# Substitutions in a minibinder against a bacterial DUF1844 protein

A methionine offers its flexible, greasy side chain from a helix of the target, a bacterial DUF1844 domain-containing protein. Nonpolar neighbors and a rim of charged residues complete the site, which an 88-residue minibinder is modelled to cover. Every structure and outcome here is computed, with nothing measured in a lab.

Target sequence, possibly one domain of the protein: MDAKEEVLNREKESEENSKKRESENQIPPLKMSFSLFISSLGMQALMHLGEIVNPLTNKKEQDLKQAKQTIDILEILEQKTKGNLDKDEEQMLKNLLYEVMMKYVEKNK

Starting binder: DSETAKRVVKYVLRFFLRAARRAVKEGDKEALYQIAQDAYAFRLFPINDEEIREAVYRFVELLEKLVSGEGDEEEVLEEMEEVIEELD

Backbone model:
């Protein structure tokens, strides 16, 4: 009985240590800045516009419905952040949005 | 097409460059570190266009030199700008 209980405790302790090490060794995600967030949305819009490859398929695939949804998110962000961005953030968002909107119009003809 | 992707990437890199210049001018090492982390995360986006990918990787490499204090800051910043401008 004591030998069985000791073995079970060691297995339980080993599993707990593995979970703690996994949690402690897990690199926390980088703090998401606004500029990184809108940059990734811009890249997602390009992907749905077929301007860069879809990393899951390794093919340039066009999905104009998804492109429009991503562009709509960027427009919502532009409106909701009005007056709350520094000059550089505002200019980048404006430029990204312009590029993906213009490409969307071109492809949606 | 890759031209639209180049322009989008150039706007993103120009943002990082302006932020890095401001951080260097102000002596704000924490801001510079945060900018480098953002640019590193952006680099992880899978880009198949070799010219764009090489530019992003080189830009991030130079930005890491700024963070580590390697080389002359103004020369590194100028080289970062050159990387962006060579993306036609």
């Amino acid at each position: 009985m004591d030998a069985k209980e000791e073995v079970l405790n060691r297995e339980k302790e080993s599993e707990e240590n593995s979970k703690k090490r996994e949690s402690e060794n897990q690199i926390p995600p980088l703090k998401m800045s606004f500029s990184l967030f809108i940059s990734s949305l811009g890249m997602q819009a390009l992907m749905h516009l077929g301007e860069i490859v879809n990393p899951l398929t390794n093919k340039k695939e066009q999905d104009l419905k998804q492109a429009k949804q991503t562009i709509d998110i960027l427009e919502i962000l532009e409106q909701k952040t009005k007056g709350n961005l520094d000059k550089d953030e505002e200019q980048m968002l404006k430029n990204l949005l312009y590029e993906v909107m213009m490409k969307y119009v071109e492809k949606n003809k | 097409d890759s031209e639209t992707a180049k322009r989008v990437v150039k706007y993103v890199l120009r943002f990082f460059l302006r932020a890095a210049r401001r951080a260097v001018k102000e002596g704000d090492k924490e801001a510079l570190y945060q900018i480098a982390q953002d640019a590193y995360a952006f680099r992880l986006f899978p880009i198949n266009d070799e010219e764009i990918r090489e530019a992003v990787y080189r830009f991030v490499e130079l930005l890491e030199k700024l963070v580590s204090g390697e080389g002359d800051e103004e020369e590194v910043l100028e080289e970062m700008e050159e990387v962006i401008e060579e993306l036609d």

That methionine is the target's Met43, contacted by binder residues Val9, Phe42, Phe45 and Ile47. The binder's first helix also lies against target Met92 and Leu96, while its Arg7 and Arg22 form salt bridges with target Glu99 and Asp88.

Every substitution is in the binder. Each mutant is built on the running best and compared with it. Because substitutions arrive together, explanations of their individual effects are inferences.

## Asp38Asn and Phe42Ile

Asp38Asn with Phe42Ile sends computed binding sharply down. In the second helix, Asn38 trades the hydrogen bond to target Ser33 for contact with Met32. The smaller, branched Ile42 no longer reaches target Ser39 and Met43. The pose shifts and binder Ile47 also leaves Met43, suggesting that one or both original residues help seat this helix.

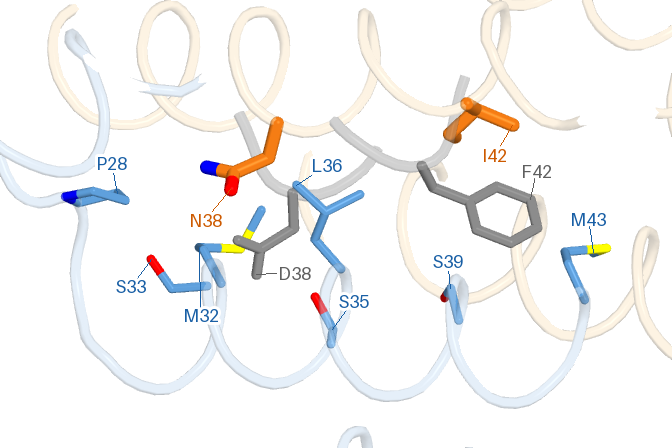
Asp38Asn and Phe42Ile near target Ser33, Ser39 and Met43, with old side chains gray, new ones orange and target residues blue. In every panel, a dashed line is a polar contact in that particular model; the discussion ignores those that don't recur across predictions.

## Arg18Tyr and Phe42His

This pair, Arg18Tyr and Phe42His, is expected to hurt. Tyr18, in the first helix, only grazes target Asp88, where arginine made contact. His42 meets target Leu36 and hydrogen-bonds to Ser39, but abandons Met43, as do binder Val9 and Ile47. A new polar bond may be poor compensation for uncovering methionine.

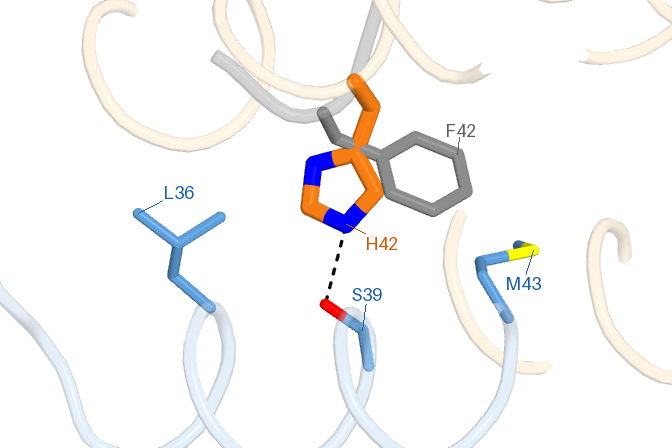
Phe42His beside target Leu36, Ser39 and Met43.

## Phe16Trp and Phe45Asn

With Phe16Trp and Phe45Asn, computed binding goes up. Phe16, in the first helix, hardly reached target Ser35. Tryptophan is larger and has a ring NH, and it hydrogen-bonds to Ser35 while resting against Leu36. Loop residue Asn45 keeps target Met43 but loses Ile52, and binder Arg18 leaves Asp88. Tryptophan's contacts are a plausible source of the gain, and both substitutions enter the running best.

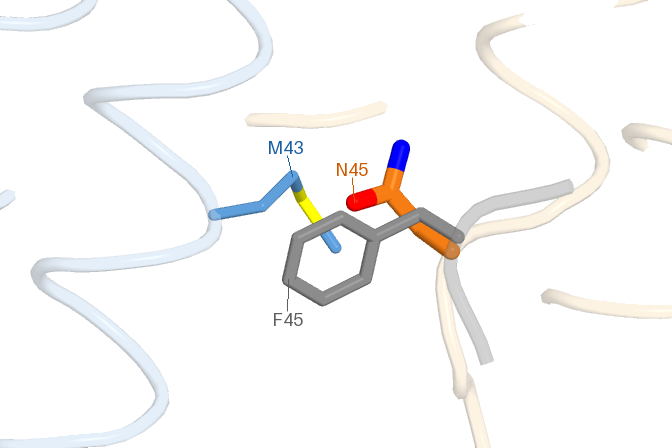
Phe45Asn beside target Met43, with the old binder laid onto the new pose.

## Val12Met, Phe15Asn and Trp16His

Val12Met, Phe15Asn and Trp16His are expected to hurt badly, and the binder can no longer be placed reliably. These first-helix positions had covered target Ser35, Leu36, Ser39, Met92 and Leu96, among others. Making two large rings smaller and more polar may remove too much nonpolar surface, but there are no trustworthy new contacts to check.

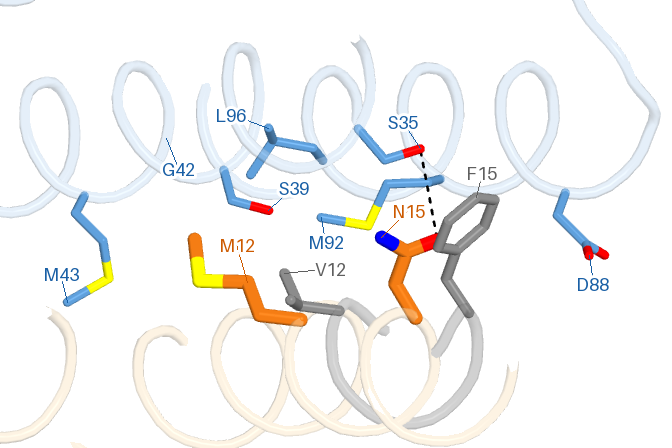
Val12Met and Phe15Asn with target Ser35, Ser39, Met92 and Leu96.

## Asp1Lys, Val8Phe and Asp38Trp

Computed binding holds about level with Asp1Lys, Val8Phe and Asp38Trp. Lys1 removes a negative charge near target Glu51, which binder Ser2 now hydrogen-bonds. Phe8 spreads across target Met43, Leu46, Leu96 and their neighbors but loses Glu99. Trp38 hydrogen-bonds to the backbone of target Lys31 instead of to Ser33. The extra contact brings no net gain, so the running best stands.

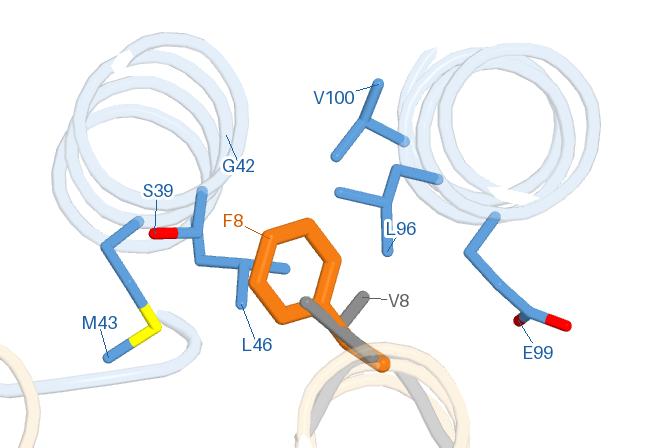
Val8Phe among target Met43, Leu46, Leu96 and Val100.

## Asp1Leu and Phe15Asn

Asp1Leu and Phe15Asn lower computed binding. The terminal Leu1 merely brushes target Lys60. Phe15 spanned target Ser35, Asp88, Glu89 and Met92, whereas Asn15 retains only Met92, and binder Val12 loses Leu96. Losing the broad ring probably outweighs the contacts gained by binder Ser2 and Arg18.

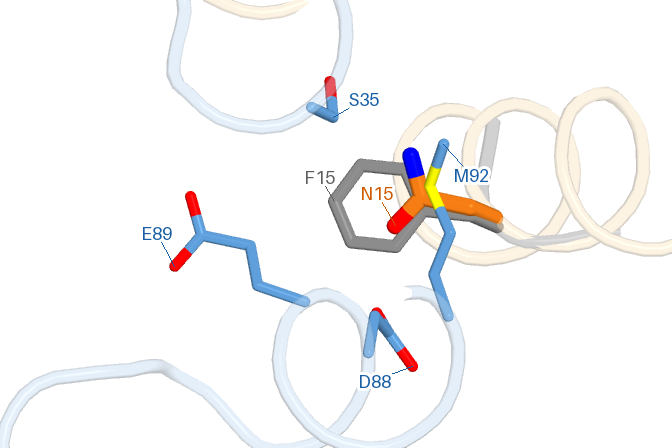
Phe15Asn near target Ser35, Asp88, Glu89 and Met92.

## Asn45Glu and Ser68Asp

Neither help nor harm is expected from Asn45Glu with Ser68Asp. Glu45 exchanges contact with target Met43 for a hydrogen bond to Ser40, perhaps an even trade. Position 68, in the third helix, has no lasting target contact in either form. Neither substitution is kept.

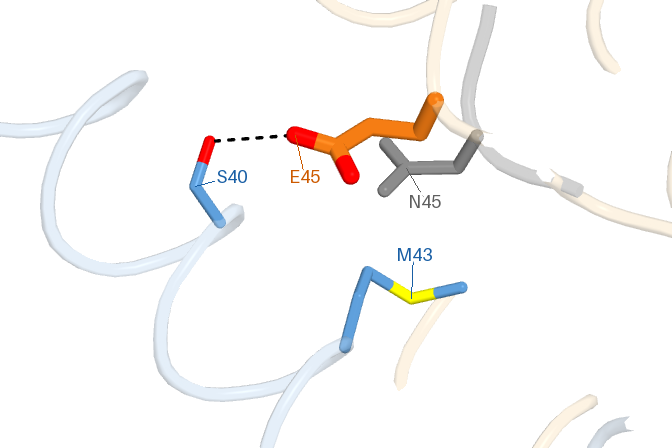
Asn45Glu beside target Ser40 and Met43.

## Ser2Thr, Arg7Leu and Asn45Asp

Ser2Thr, Arg7Leu and Asn45Asp bring a steep fall in computed binding. Thr2 stays peripheral, and Asp45 scarcely reaches target Ser40 or Met43. Leu7 still touches target Glu99 but cannot form a salt bridge, while binder Val8 loses Glu99 and Val12 loses Leu96. Since glutamate was tolerated at position 45, the missing salt bridge is a likelier cause than the added negative charge alone.

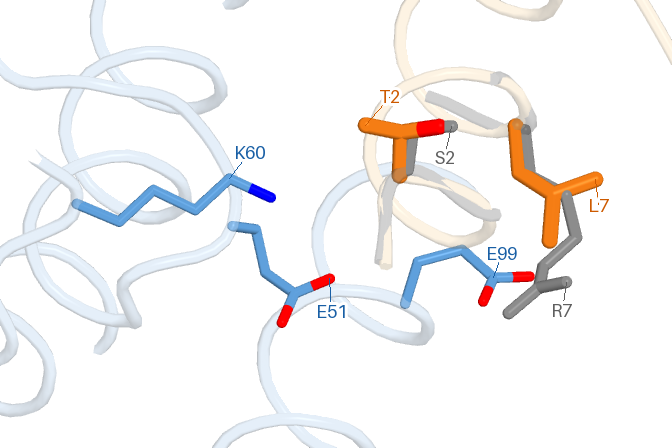
Arg7Leu and Ser2Thr near target Glu51, Lys60 and Glu99.

## Ser2Glu, Arg7Glu and Val67Ala

Combining Ser2Glu, Arg7Glu and Val67Ala is expected to hurt. Glu2 gains a salt bridge with target Lys60, but Glu7 puts a negative charge beside target Glu99, turning attraction into likely repulsion. Position 67 remains off the interface. The new bridge apparently cannot replace the old one.

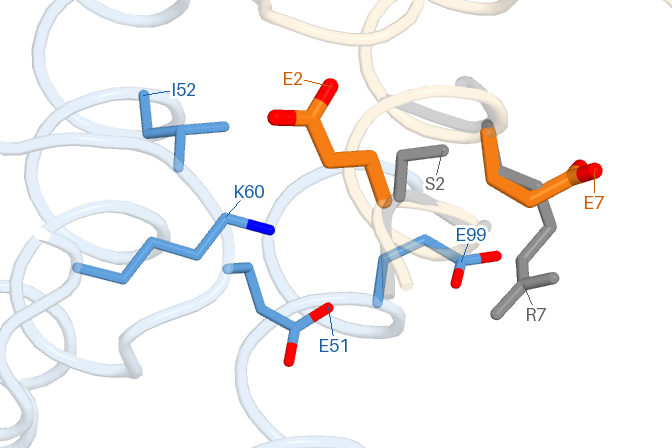
Arg7Glu and Ser2Glu near target Lys60 and Glu99.

## Arg7Gly, Tyr11Asp and Phe15Glu

Under Arg7Gly, Tyr11Asp and Phe15Glu, computed binding drops drastically and no dependable pose emerges. The first helix loses a salt bridge and two rings, one of which lay against target Asn95 and Glu99. Two new acids would face an already acidic surface, and glycine tends to destabilize helices. Any of these could contribute.

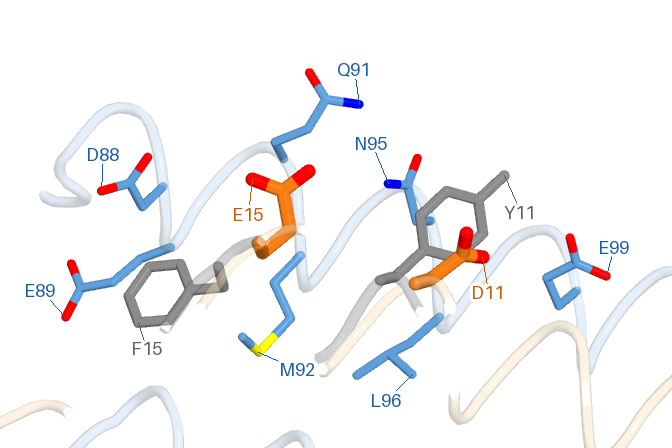
Phe15Glu and Tyr11Asp with target Asp88, Glu89, Met92, Asn95 and Glu99.

## Thr4Val and Ala41Val

Thr4Val and Ala41Val are expected to help. Early in the first helix, valine replaces threonine's hydroxyl with a methyl group, keeping target Glu99 and Lys103 and adding Leu46 and Glu51. In the second helix, Val41 meets target Leu36 as alanine did, with more bulk. Binder Tyr11 gains a hydrogen bond to Glu99, though Val12 loses Leu96. Modest additions of nonpolar surface seem to suit these leucines, and both valines are carried forward.

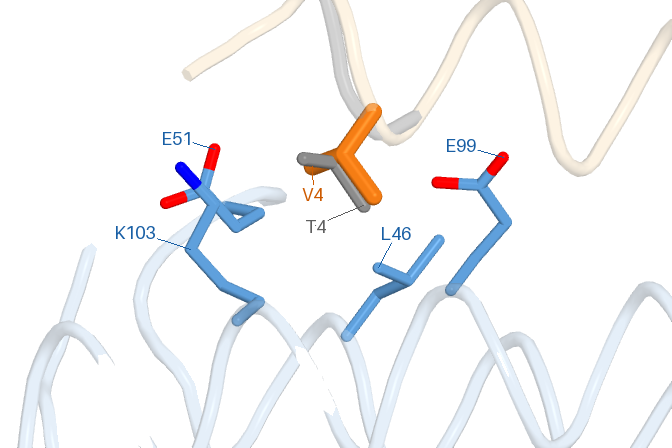
Thr4Val among target Leu46, Glu51, Glu99 and Lys103.

## Arg22Pro and Gln34Trp

Computed binding goes down with Arg22Pro and Gln34Trp. Pro22 forfeits the salt bridge to target Asp88 and may distort the first helix. In the second, Trp34 finds no stable partner where glutamine grazed target Lys31. Binder Trp16 and Asp38 also both lose Leu36.

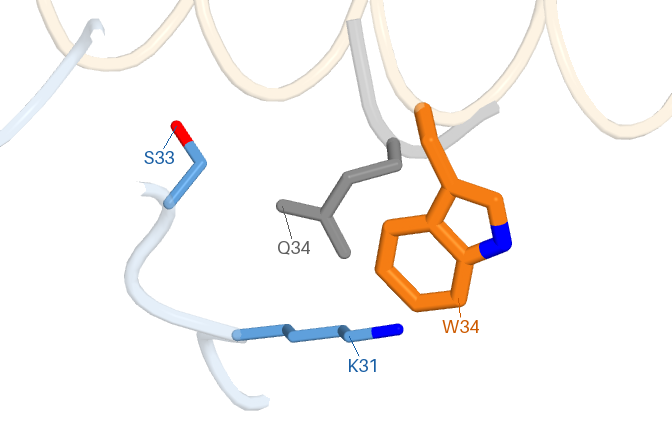
Gln34Trp near target Lys31 and Ser33.

## Arg7His and Trp16Tyr

The mutant carrying Arg7His and Trp16Tyr shows lower computed binding. His7 hydrogen-bonds to target Glu99 but, being mostly uncharged, makes no salt bridge. Tyr16 only skims Ser35, Leu36 and Ser39. Binder Tyr11 loses its hydrogen bond to Glu99, and Arg18 loses a salt bridge it had formed with Asp88. The cost may be spread across these losses.

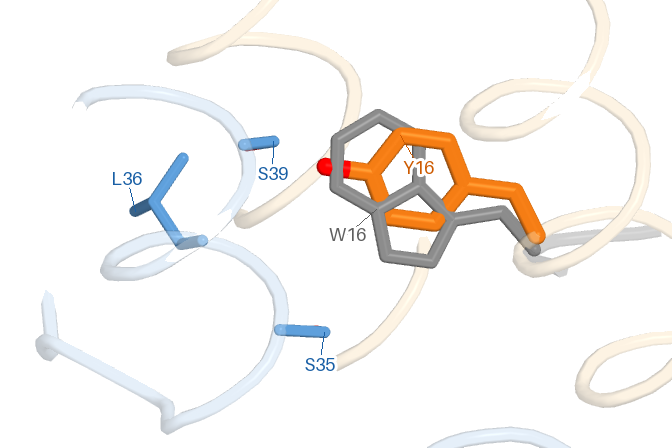
Trp16Tyr beside target Ser35, Leu36 and Ser39.

## Ala5Gly and Tyr11Trp

Ala5Gly together with Tyr11Trp is expected to hurt. Gly5 loses a faint contact with target Ile52 and may loosen the first helix. The bulkier Trp11 lies against target Gln91 and Asn95, giving up Glu99. Binder Arg18 gains a hydrogen bond to Gln91, but Trp16 loses Leu36.

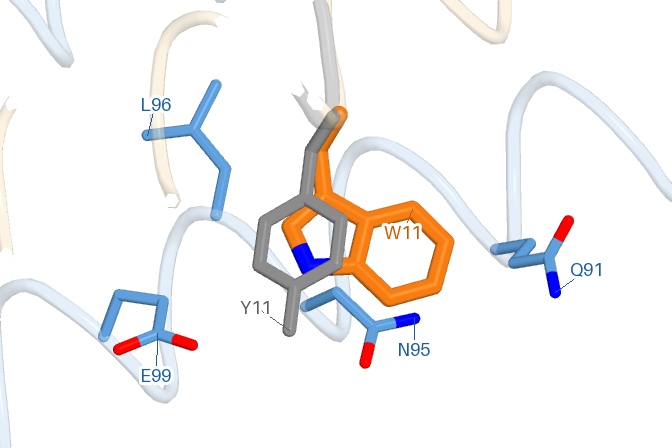
Tyr11Trp near target Gln91, Asn95 and Glu99.

## Tyr11His, Trp16Phe and Arg18Asn

Tyr11His, Trp16Phe and Arg18Asn leave computed binding essentially unchanged. His11 hydrogen-bonds to both target Asn95 and Glu99, and binder Val41 picks up Leu30. Meanwhile, Phe16 has only glancing contact with Ser35, and Asn18 loses the Asp88 salt bridge. Gains may offset losses, but neither Trp16 nor Arg18 appears indispensable. The running best is retained.

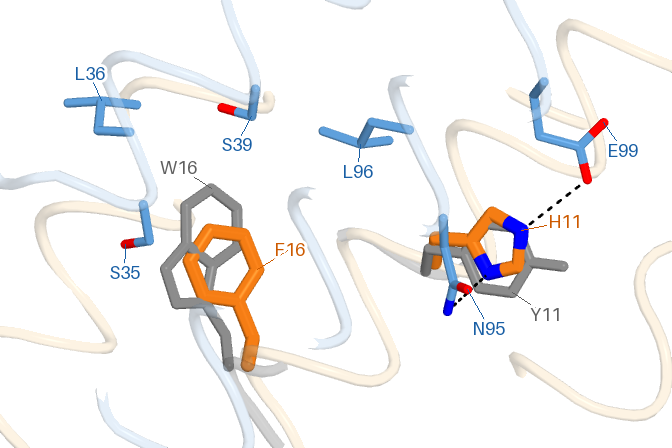
Tyr11His and Trp16Phe near target Ser35, Leu36, Asn95 and Glu99.

## Tyr11His, Leu63Ala and Glu70Asp

Computed binding rises with Tyr11His, Leu63Ala and Glu70Asp. Like tyrosine, His11 lies against target Asn95 and Glu99 and hydrogen-bonds to the latter. Positions 63, in the third helix, and 70, in a loop, have no lasting target contact before or after. The contacts do not explain the gain. All three substitutions join the running best.

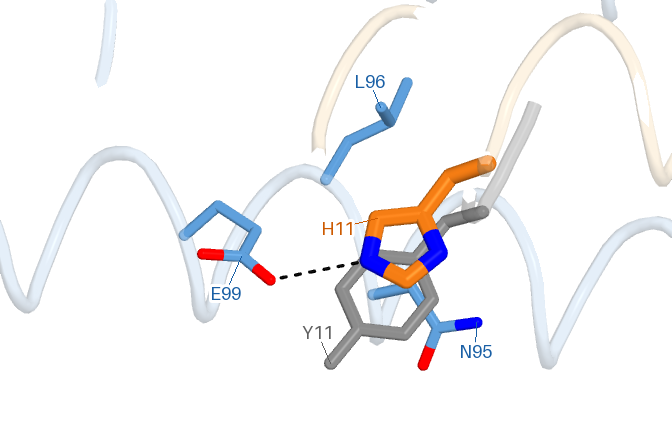
Tyr11His beside target Asn95, Leu96 and Glu99.

## What the predictions favor

The best design overall carries Thr4Val, Tyr11His, Phe16Trp, Ala41Val, Phe45Asn, Leu63Ala and Glu70Asp. Its computed binding is far above the starting binder's, with a confidently predicted interface.

Final binder: DSEVAKRVVKHVLRFWLRAARRAVKEGDKEALYQIAQDAYVFRLNPINDEEIREAVYRFVELAEKLVSGDGDEEEVLEEMEEVIEELD

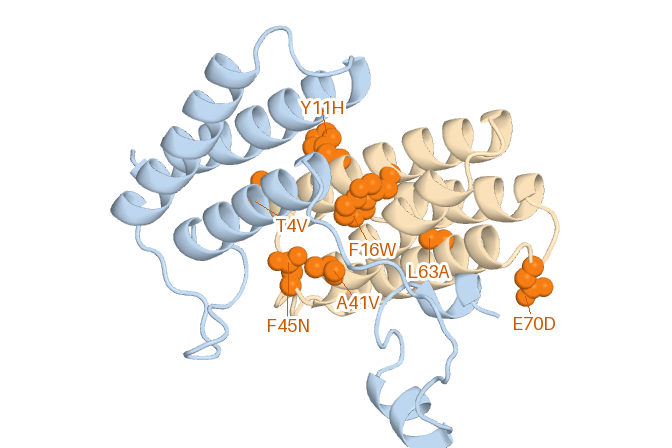
The final complex, with the target pale blue, the binder pale orange and side chains that differ from the start as orange spheres.

The predictions favor nonpolar cover across the middle of the site. Binder Phe15 lies over target Met92 and Phe42 over Met43, and every mutant replacing either ring fares worse. Valines at binder positions 4, 8, 12 and 41 suit target Leu46, Leu96, Met92 and Leu36. Trp16 adds contact with target Leu36 and a hydrogen bond to Ser35, though phenylalanine is tolerated in one combination.

At the rim, the models favor binder Arg7 opposite target Glu99, Arg22 opposite Asp88, and a hydrogen-bonding ring such as histidine at position 11. Asp38 supplies a hydrogen bond to target Ser33, while position 45 accepts asparagine or glutamate.

Although no substitution is tested alone, the predictions argue against shrinking the rings at binder positions 15 and 42, placing acids opposite the target's acidic residues, and putting glycine or proline into the first helix.